Shaping an antibody against an HMA domain-containing protein

The starting design is an antibody Fv that sits across a helix, strands and loops of its target, an HMA domain-containing protein from Coriobacteriales. Nothing here is measured: structures and binding outcomes alike are computed.

Target: MKYIIKTEGLMCGHCDASVETELLKVAGVTDADADHETQTVEVETSEAVDTNLLAQAVHAAGEKFHALSVTEA

Starting design: VH: QVQLVQSGAEVKKPGSSVKVSCKASGYSINEHVIHWVRQAPGQGLEWMGEIQALFGITDYNQRFKGRVTITADESTSTAYMELSSLRSEDTAVYYCARILSSRSNTLSIWGQGTLVTVSS VL: DIVMTQTPLSLSVTPGQPASISCRSSQSLVDKEGNIFLHWYLQKPGQSPQLLIYEASKRESGVPDRFSGSGSGTDFTLKISRVEAEDVGVYYCMQNFDDPLTFGQGTKLEIK

The two are predicted to dock like this:
Amino acid sequence: MKYIIKTEGLMCGHCDASVETELLKVAGVTDADADHETQTVEVETSEAVDTNLLAQAVHAAGEKFHALSVTEA
Amino acid sequence: QVQLVQSGAEVKKPGSSVKVSCKASGYSINEHVIHWVRQAPGQGLEWMGEIQALFGITDYNQRFKGRVTITADESTSTAYMELSSLRSEDTAVYYCARILSSRSNTLSIWGQGTLVTVSS
Amino acid sequence: DIVMTQTPLSLSVTPGQPASISCRSSQSLVDKEGNIFLHWYLQKPGQSPQLLIYEASKRESGVPDRFSGSGSGTDFTLKISRVEAEDVGVYYCMQNFDDPLTFGQGTKLEIK
Repeated sequence: MKYIIKTEGLMCGHCDASVETELLKVAGVTDADADHETQTVEVETSEAVDTNLLAQAVHAAGEKFHALSVTEA
Repeated sequence: QVQLVQSGAEVKKPGSSVKVSCKASGYSINEHVIHWVRQAPGQGLEWMGEIQALFGITDYNQRFKGRVTITADESTSTAYMELSSLRSEDTAVYYCARILSSRSNTLSIWGQGTLVTVSS
Repeated sequence: DIVMTQTPLSLSVTPGQPASISCRSSQSLVDKEGNIFLHWYLQKPGQSPQLLIYEASKRESGVPDRFSGSGSGTDFTLKISRVEAEDVGVYYCMQNFDDPLTFGQGTKLEIK
């Protein structure tokens, strides 16, 4: 399955990497590709994942990182 | 035009609670994180907390010791800040604001402020 | 908490003269990519705060070019090259490097 996350607060490649790292900790997540230039994260999963867990993972990566929406693609 | 419009002034007794509303117009409240900031008379600005409305994910300034609760209602595009166990030093103007996000947003929007007066 | 210290706390300026406001933070506001998390707000009498300068030196849309910001690390400066009557109010620096977000005490600018 594929999810698109709109974000706020990602400033650089290190932010992107931190967000990707936290997302990969969520059960079912197989890949994450964060892009601070567009404020989007693409997430691939092996099964349906609770979108609240995806949003929480983004915020866990940094106090100023926020998920604004999560949409199944 | 994008605006944040707050509820009107309130007078409260010590020990009670107040709930201030903040309605976003011209955009969805989900599009940005909403912050709450207060200003006591003749004093500076104090950050209280924030919410990302869609998921209800909040962060609070620990100096309020769990007295502040920030919520949002997507269907009305409205955020709320509730402050409980009011004391006289809670007398302030309360603002909701979109302060600044880094890359995607240079726009800062503040509500008009809500005066809350706490007196016996 | 990151403590933000502004000097002076009050300025009285003849119209047309320059003004300078200092903001010092208790720790660096610059991340390892060089991003600066220091911003300046103006609160005009009876109004909500409005953003003037973000990321230390970038002017918000609609802000006159007589306003400029500079600094890095822990020391930041807001300058007004020629003060006008509409510039009256209280100026705040603010950091969003770490939670809680914190503001300086404010600098009141008056016309004399």

H: and L: mark the antibody's heavy and light chains, each numbered sequentially, and unprefixed residues belong to the target. In CDR-H2, H:F55 lies against N52, A55, A67, S69 and V70, while H:I57 covers A55, Q56 and H59. H:V33 and H:E50 meet H66 on a strand. CDR-L1 reaches M11, C12, H14 and K64, and CDR-L3 approaches E63.

1. H:E50 hydrogen-bonds to H66, and H:Q52 rests on A67. Should we prioritize H:E50D with H:Q52F? Result: No, predicted binding falls sharply, and the starting design remains the baseline. The variant cannot be placed reliably. The shorter aspartate may miss H66, or phenylalanine may crowd the strand, but their effects cannot be separated.

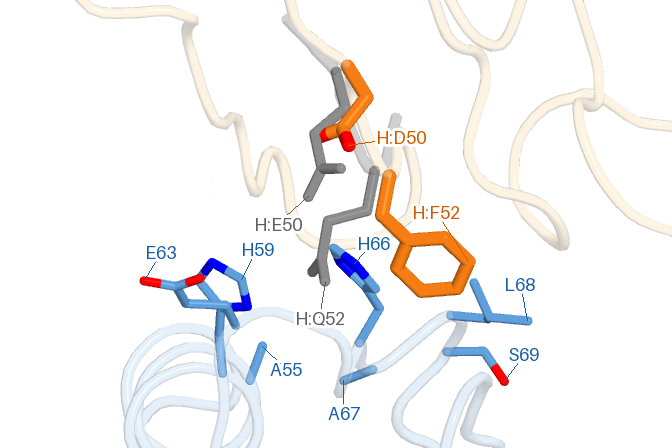
H:E50D and H:Q52F, overlaid on the earlier pose near H66, A67 and L68, with old side chains gray, new ones orange and target residues blue. Each close-up shows one of several predicted models, with close polar atoms joined by dashes; the discussion ignores those that don't recur across predictions.

2. H:S101 in CDR-H3 has no lasting contact, while L:D99 in CDR-L3 touches the like-charged E63 and makes a backbone hydrogen bond to it. Suppose H:S101R and L:D99H were present: would the antibody bind more poorly? Result: Yes, it is predicted to, and both are dropped. No dependable pose emerges to explain why.

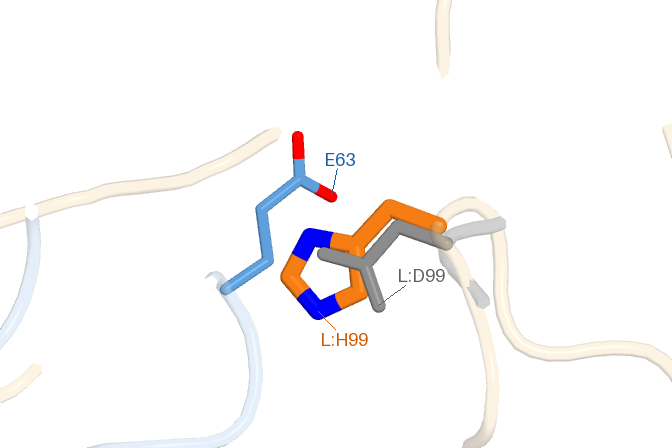
L:D99H beside target E63.

3. H:S102 also lacks a steady partner, and L:D99 still lies against E63. Do H:S102P and L:D99N reduce affinity? Result: No, they raise predicted affinity, and both enter the baseline. Asparagine keeps the packing and backbone bond to E63 without the negative charge, while proline makes no steady contact. Less repulsion or a stiffer CDR-H3 could be responsible.

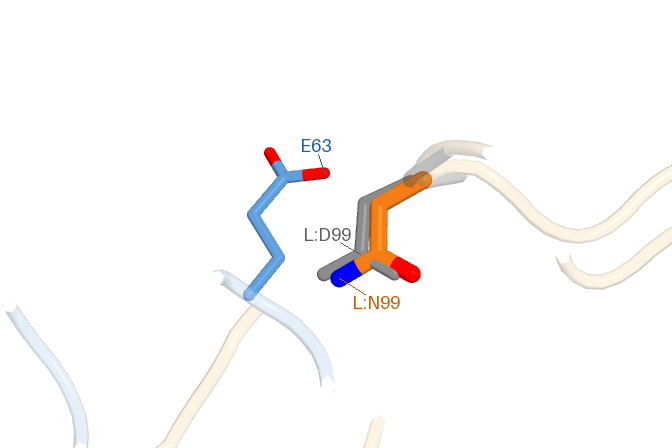
L:D99N beside target E63.

4. L:N99 now holds those contacts with E63. Would you estimate that L:N99S improves, impairs or maintains binding? Result: It likely impairs modelled binding, so asparagine stays. Serine may be too small to pack against E63, although the variant's placement is too uncertain to show this.

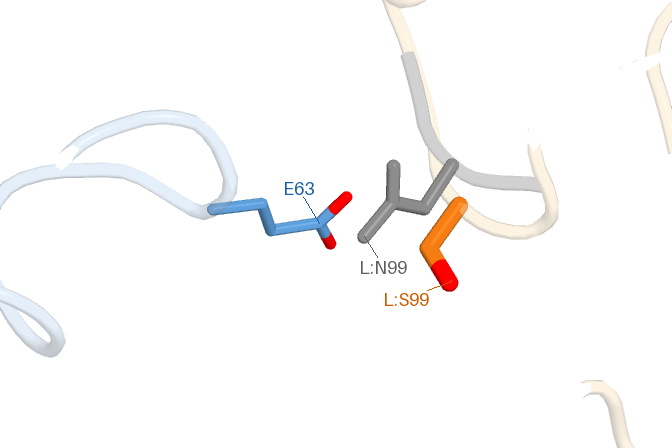
L:N99S beside target E63.

5. H:H32 in CDR-H1 grazes E8 and L68, and L:N99 bonds to E63. Should we prioritize H:H32F with L:N99F? Result: There is no particular reason to; predicted binding is about unchanged, and neither is kept. H:F32 grazes the same residues, while L:F99 loses the backbone bond but still leans on E63. That bond may be dispensable when a large side chain supplies packing.

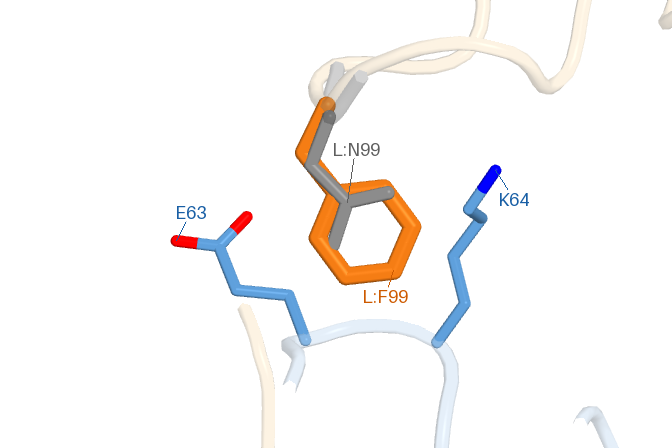
L:N99F near target E63 and K64.

6. H:N105 in CDR-H3 rests against M11. Suppose H:N105L were present: would this be a poorer binder? Result: No, a better one by prediction, and it becomes the baseline. Leucine touches E8, G9 and K64 as well as M11. H:P102 gains packing on E8 and a backbone-to-backbone hydrogen bond with G9, and H:E31 reaches S69, though L:E33 stops packing against H14. Leucine probably suits the nonpolar parts of this patch, including the carbon stems of glutamate and lysine, and helps seat the loop.

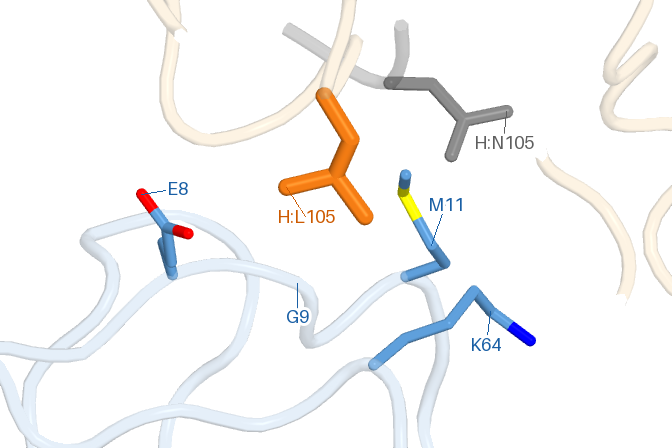
H:N105L among target E8, G9, M11 and K64.

7. L:N99 retains its packing and backbone bond with E63. Does restoring aspartate through L:N99D reduce affinity? Result: No, computed affinity stays about level, and the baseline keeps asparagine. Both contacts survive as the like charge returns. Repulsion here seems to cost little, which cautions against crediting trial 3 to charge removal alone.

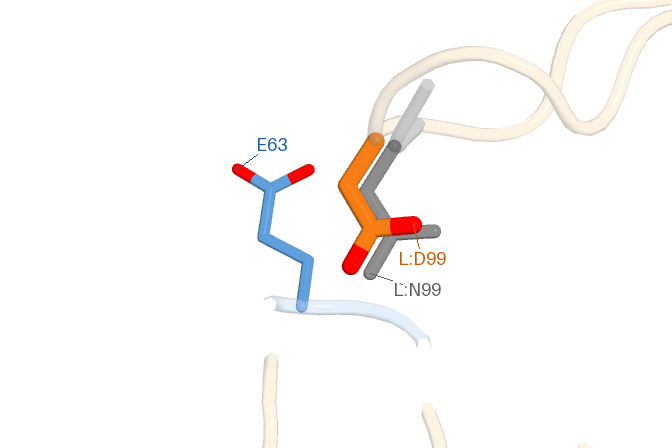
L:N99D beside target E63.

8. H:S104 in CDR-H3 only brushes M11. Will H:S104H improve, impair or maintain binding? Result: It likely maintains predicted binding and is not adopted. Histidine finds no steady partner. Elsewhere, H:V33 gains contact with E8, and L:E33 loses its hydrogen bond to H14. This position appears peripheral.

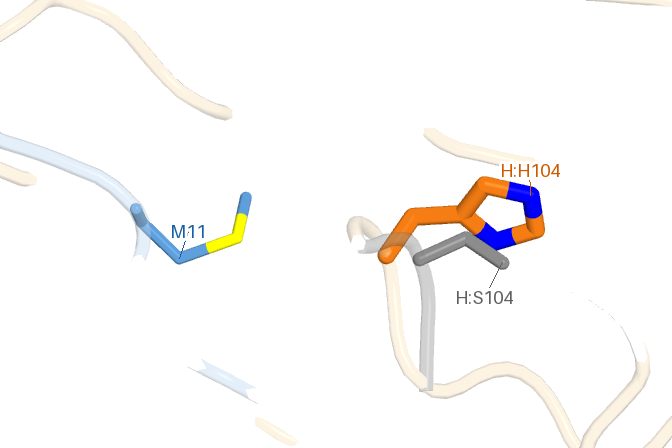
H:S104H near target M11.

9. In the baseline, H:E31 in CDR-H1 forms a salt bridge with K6 and touches S69, while H:R103 in CDR-H3 forms one with E37 and touches Q39. Should we prioritize H:E31D with H:R103G? Result: No, predicted binding falls, and the baseline stands. Aspartate merely skims E8 and L68, and glycine skims M11 and Q39. H:V33 and H:I99 gain packing on E8 as H:P102 loses it, and H:L54 meets S69. Losing both salt bridges plausibly outweighs the gains, though neither replacement is tested alone.

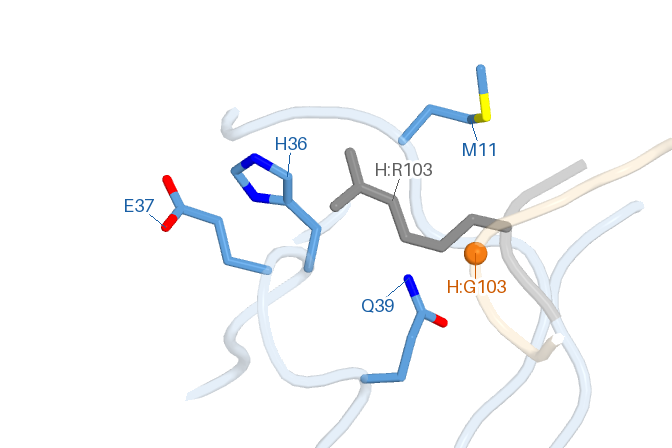
H:R103G near target M11, H36, E37 and Q39.

10. In CDR-L3, L:D98 sits near the like-charged E63, and L:L101 has no lasting contact. Suppose L:D98Q and L:L101D were present: would binding be poorer? Result: No, it is predicted to be better, and both join the baseline. L:Q98 lightly touches E63 and K64, and L:D101 forms a salt bridge with K64. That lysine also gains a hydrogen bond from L:N99, while losing its packing with L:F37 and a backbone bond with L:F97. Moving a negative charge from beside a glutamate to beside a lysine probably helps, but the credit belongs to the pair.

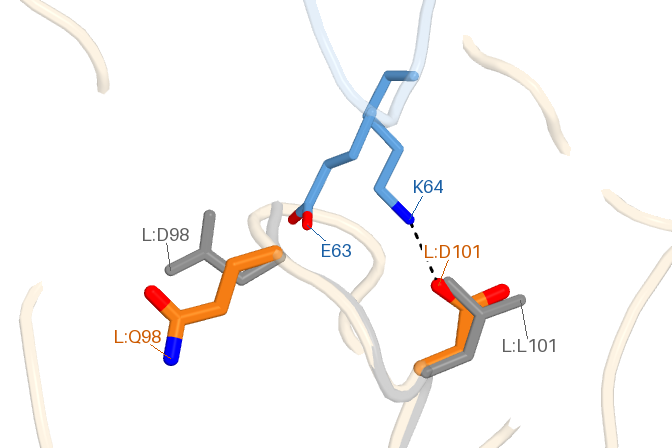
L:D98Q and L:L101D near target E63 and K64.

11. H:T106 in CDR-H3 makes no steady contact. Does H:T106A reduce affinity? Result: No, expected affinity is much the same, and threonine stays. Alanine likewise has no partner, which may explain the tolerance. Elsewhere, H:H32 and H:V33 engage E8, L:E33 regains packing on H14, and H:E31 leaves S69.

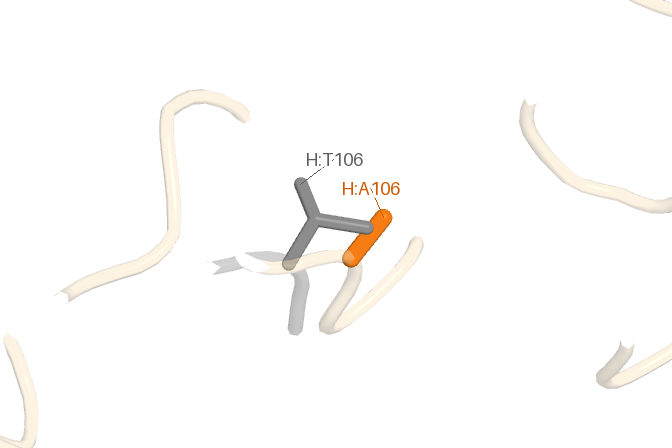
H:T106A, with no target residue close enough to draw.

12. H:Q52 now rests on L68, and L:F37 in CDR-L1 on M11. Would you expect H:Q52A with L:F37Y to improve, impair or maintain binding? Result: The pair likely maintains modelled binding and is not kept. Alanine touches H66, and tyrosine preserves the aromatic contact with M11. H:H32 and H:V33 gain hydrogen bonds to E8, perhaps offsetting the contacts H:P102 loses with E8 and G9, and H:E31 with S69.

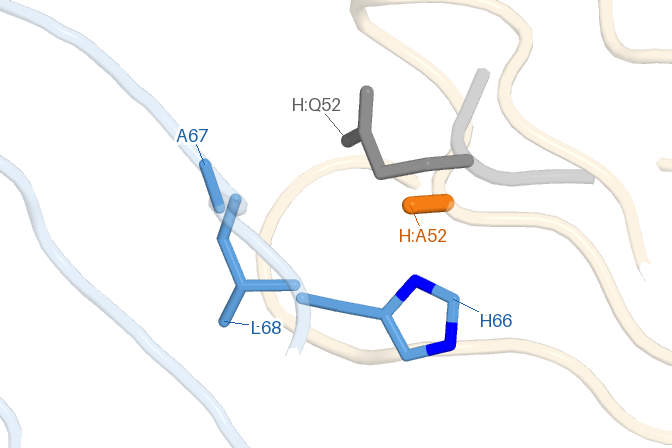
H:Q52A near target H66, A67 and L68.

13. H:F55 spans helix and strand at N52, A55, A67, S69 and V70, while H:I99 in CDR-H3 grazes E8. Should we prioritize H:F55Q with H:I99V? Result: Not particularly; predicted binding holds about steady, and the baseline stays. Valine still grazes E8. Glutamine keeps the A55 contact and makes a backbone hydrogen bond with N52, which may compensate for the ring's broader packing.

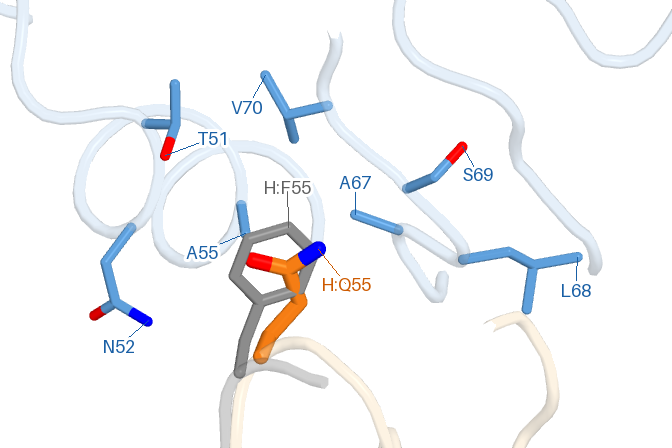
H:F55Q near target N52, A55, A67, S69 and V70.

14. H:P102 lies against E8 and Q39, its backbone bonded to that of G9. Suppose H:P102N were present: would this be a poorer binder? Result: No, it is predicted to be about as good, and proline remains. Asparagine retains only Q39, and H:E31 leaves S69. New contacts from H:H32 and H:V33 to E8 may make up the difference.

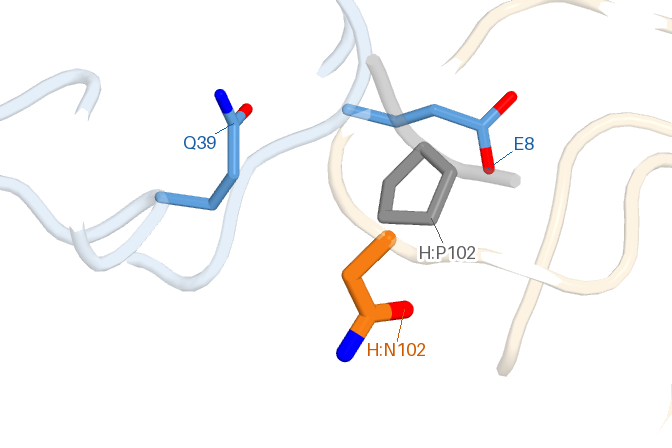
H:P102N near target E8 and Q39.

15. H:D59 in CDR-H2, initially hydrogen-bonded to target H59, now only brushes that histidine and E63. Does H:D59L reduce affinity? Result: Yes, predicted affinity drops greatly, and aspartate stays. Leucine makes only glancing contact with E63. So small a change in contacts does not explain the loss, though a nonpolar group may be ill suited to these polar surroundings.

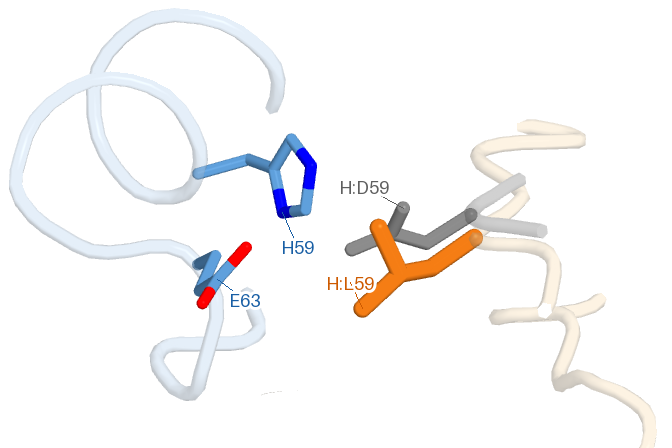
H:D59L near target H59 and E63.

The best design comes from trial 10 and carries H:S102P, H:N105L, L:D98Q, L:D99N and L:L101D. It is predicted to bind far better than the start, with a confidently modelled interface.

Final design: VH: QVQLVQSGAEVKKPGSSVKVSCKASGYSINEHVIHWVRQAPGQGLEWMGEIQALFGITDYNQRFKGRVTITADESTSTAYMELSSLRSEDTAVYYCARILSPRSLTLSIWGQGTLVTVSS VL: DIVMTQTPLSLSVTPGQPASISCRSSQSLVDKEGNIFLHWYLQKPGQSPQLLIYEASKRESGVPDRFSGSGSGTDFTLKISRVEAEDVGVYYCMQNFQNPDTFGQGTKLEIK

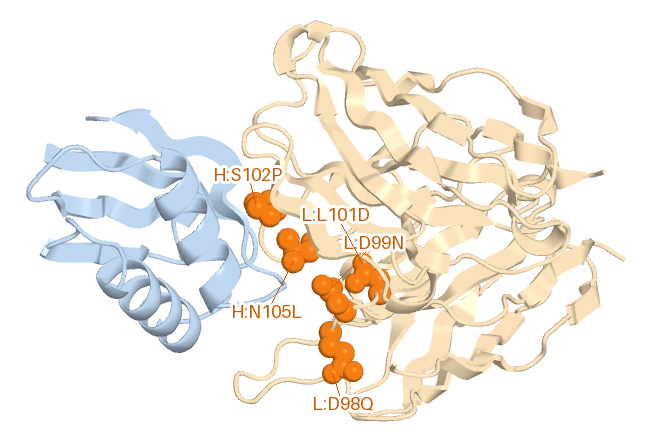
The final complex, with the target pale blue, the antibody pale orange and side chains that differ from the start as orange spheres.

What, then, does this target want? The predictions favor leucine at H:105 against E8, G9 and K64, the only replacement that helps when tried alone. They also favor neutral L:Q98 near E63 together with acidic L:D101 facing K64, and H:P102 together with L:N99, although both of the latter tolerate some alternatives. Around these, H:V33 and H:E50 hold H66, H:F55 and H:I57 cover the helix, and an aromatic ring at L:37 meets M11.

The predictions argue against leucine in place of acidic H:D59, however faint its contacts, and against serine at L:99. They also disfavor, as pairs, H:E50D with H:Q52F, H:S101R with L:D99H, and the shortening of H:E31 and H:R103.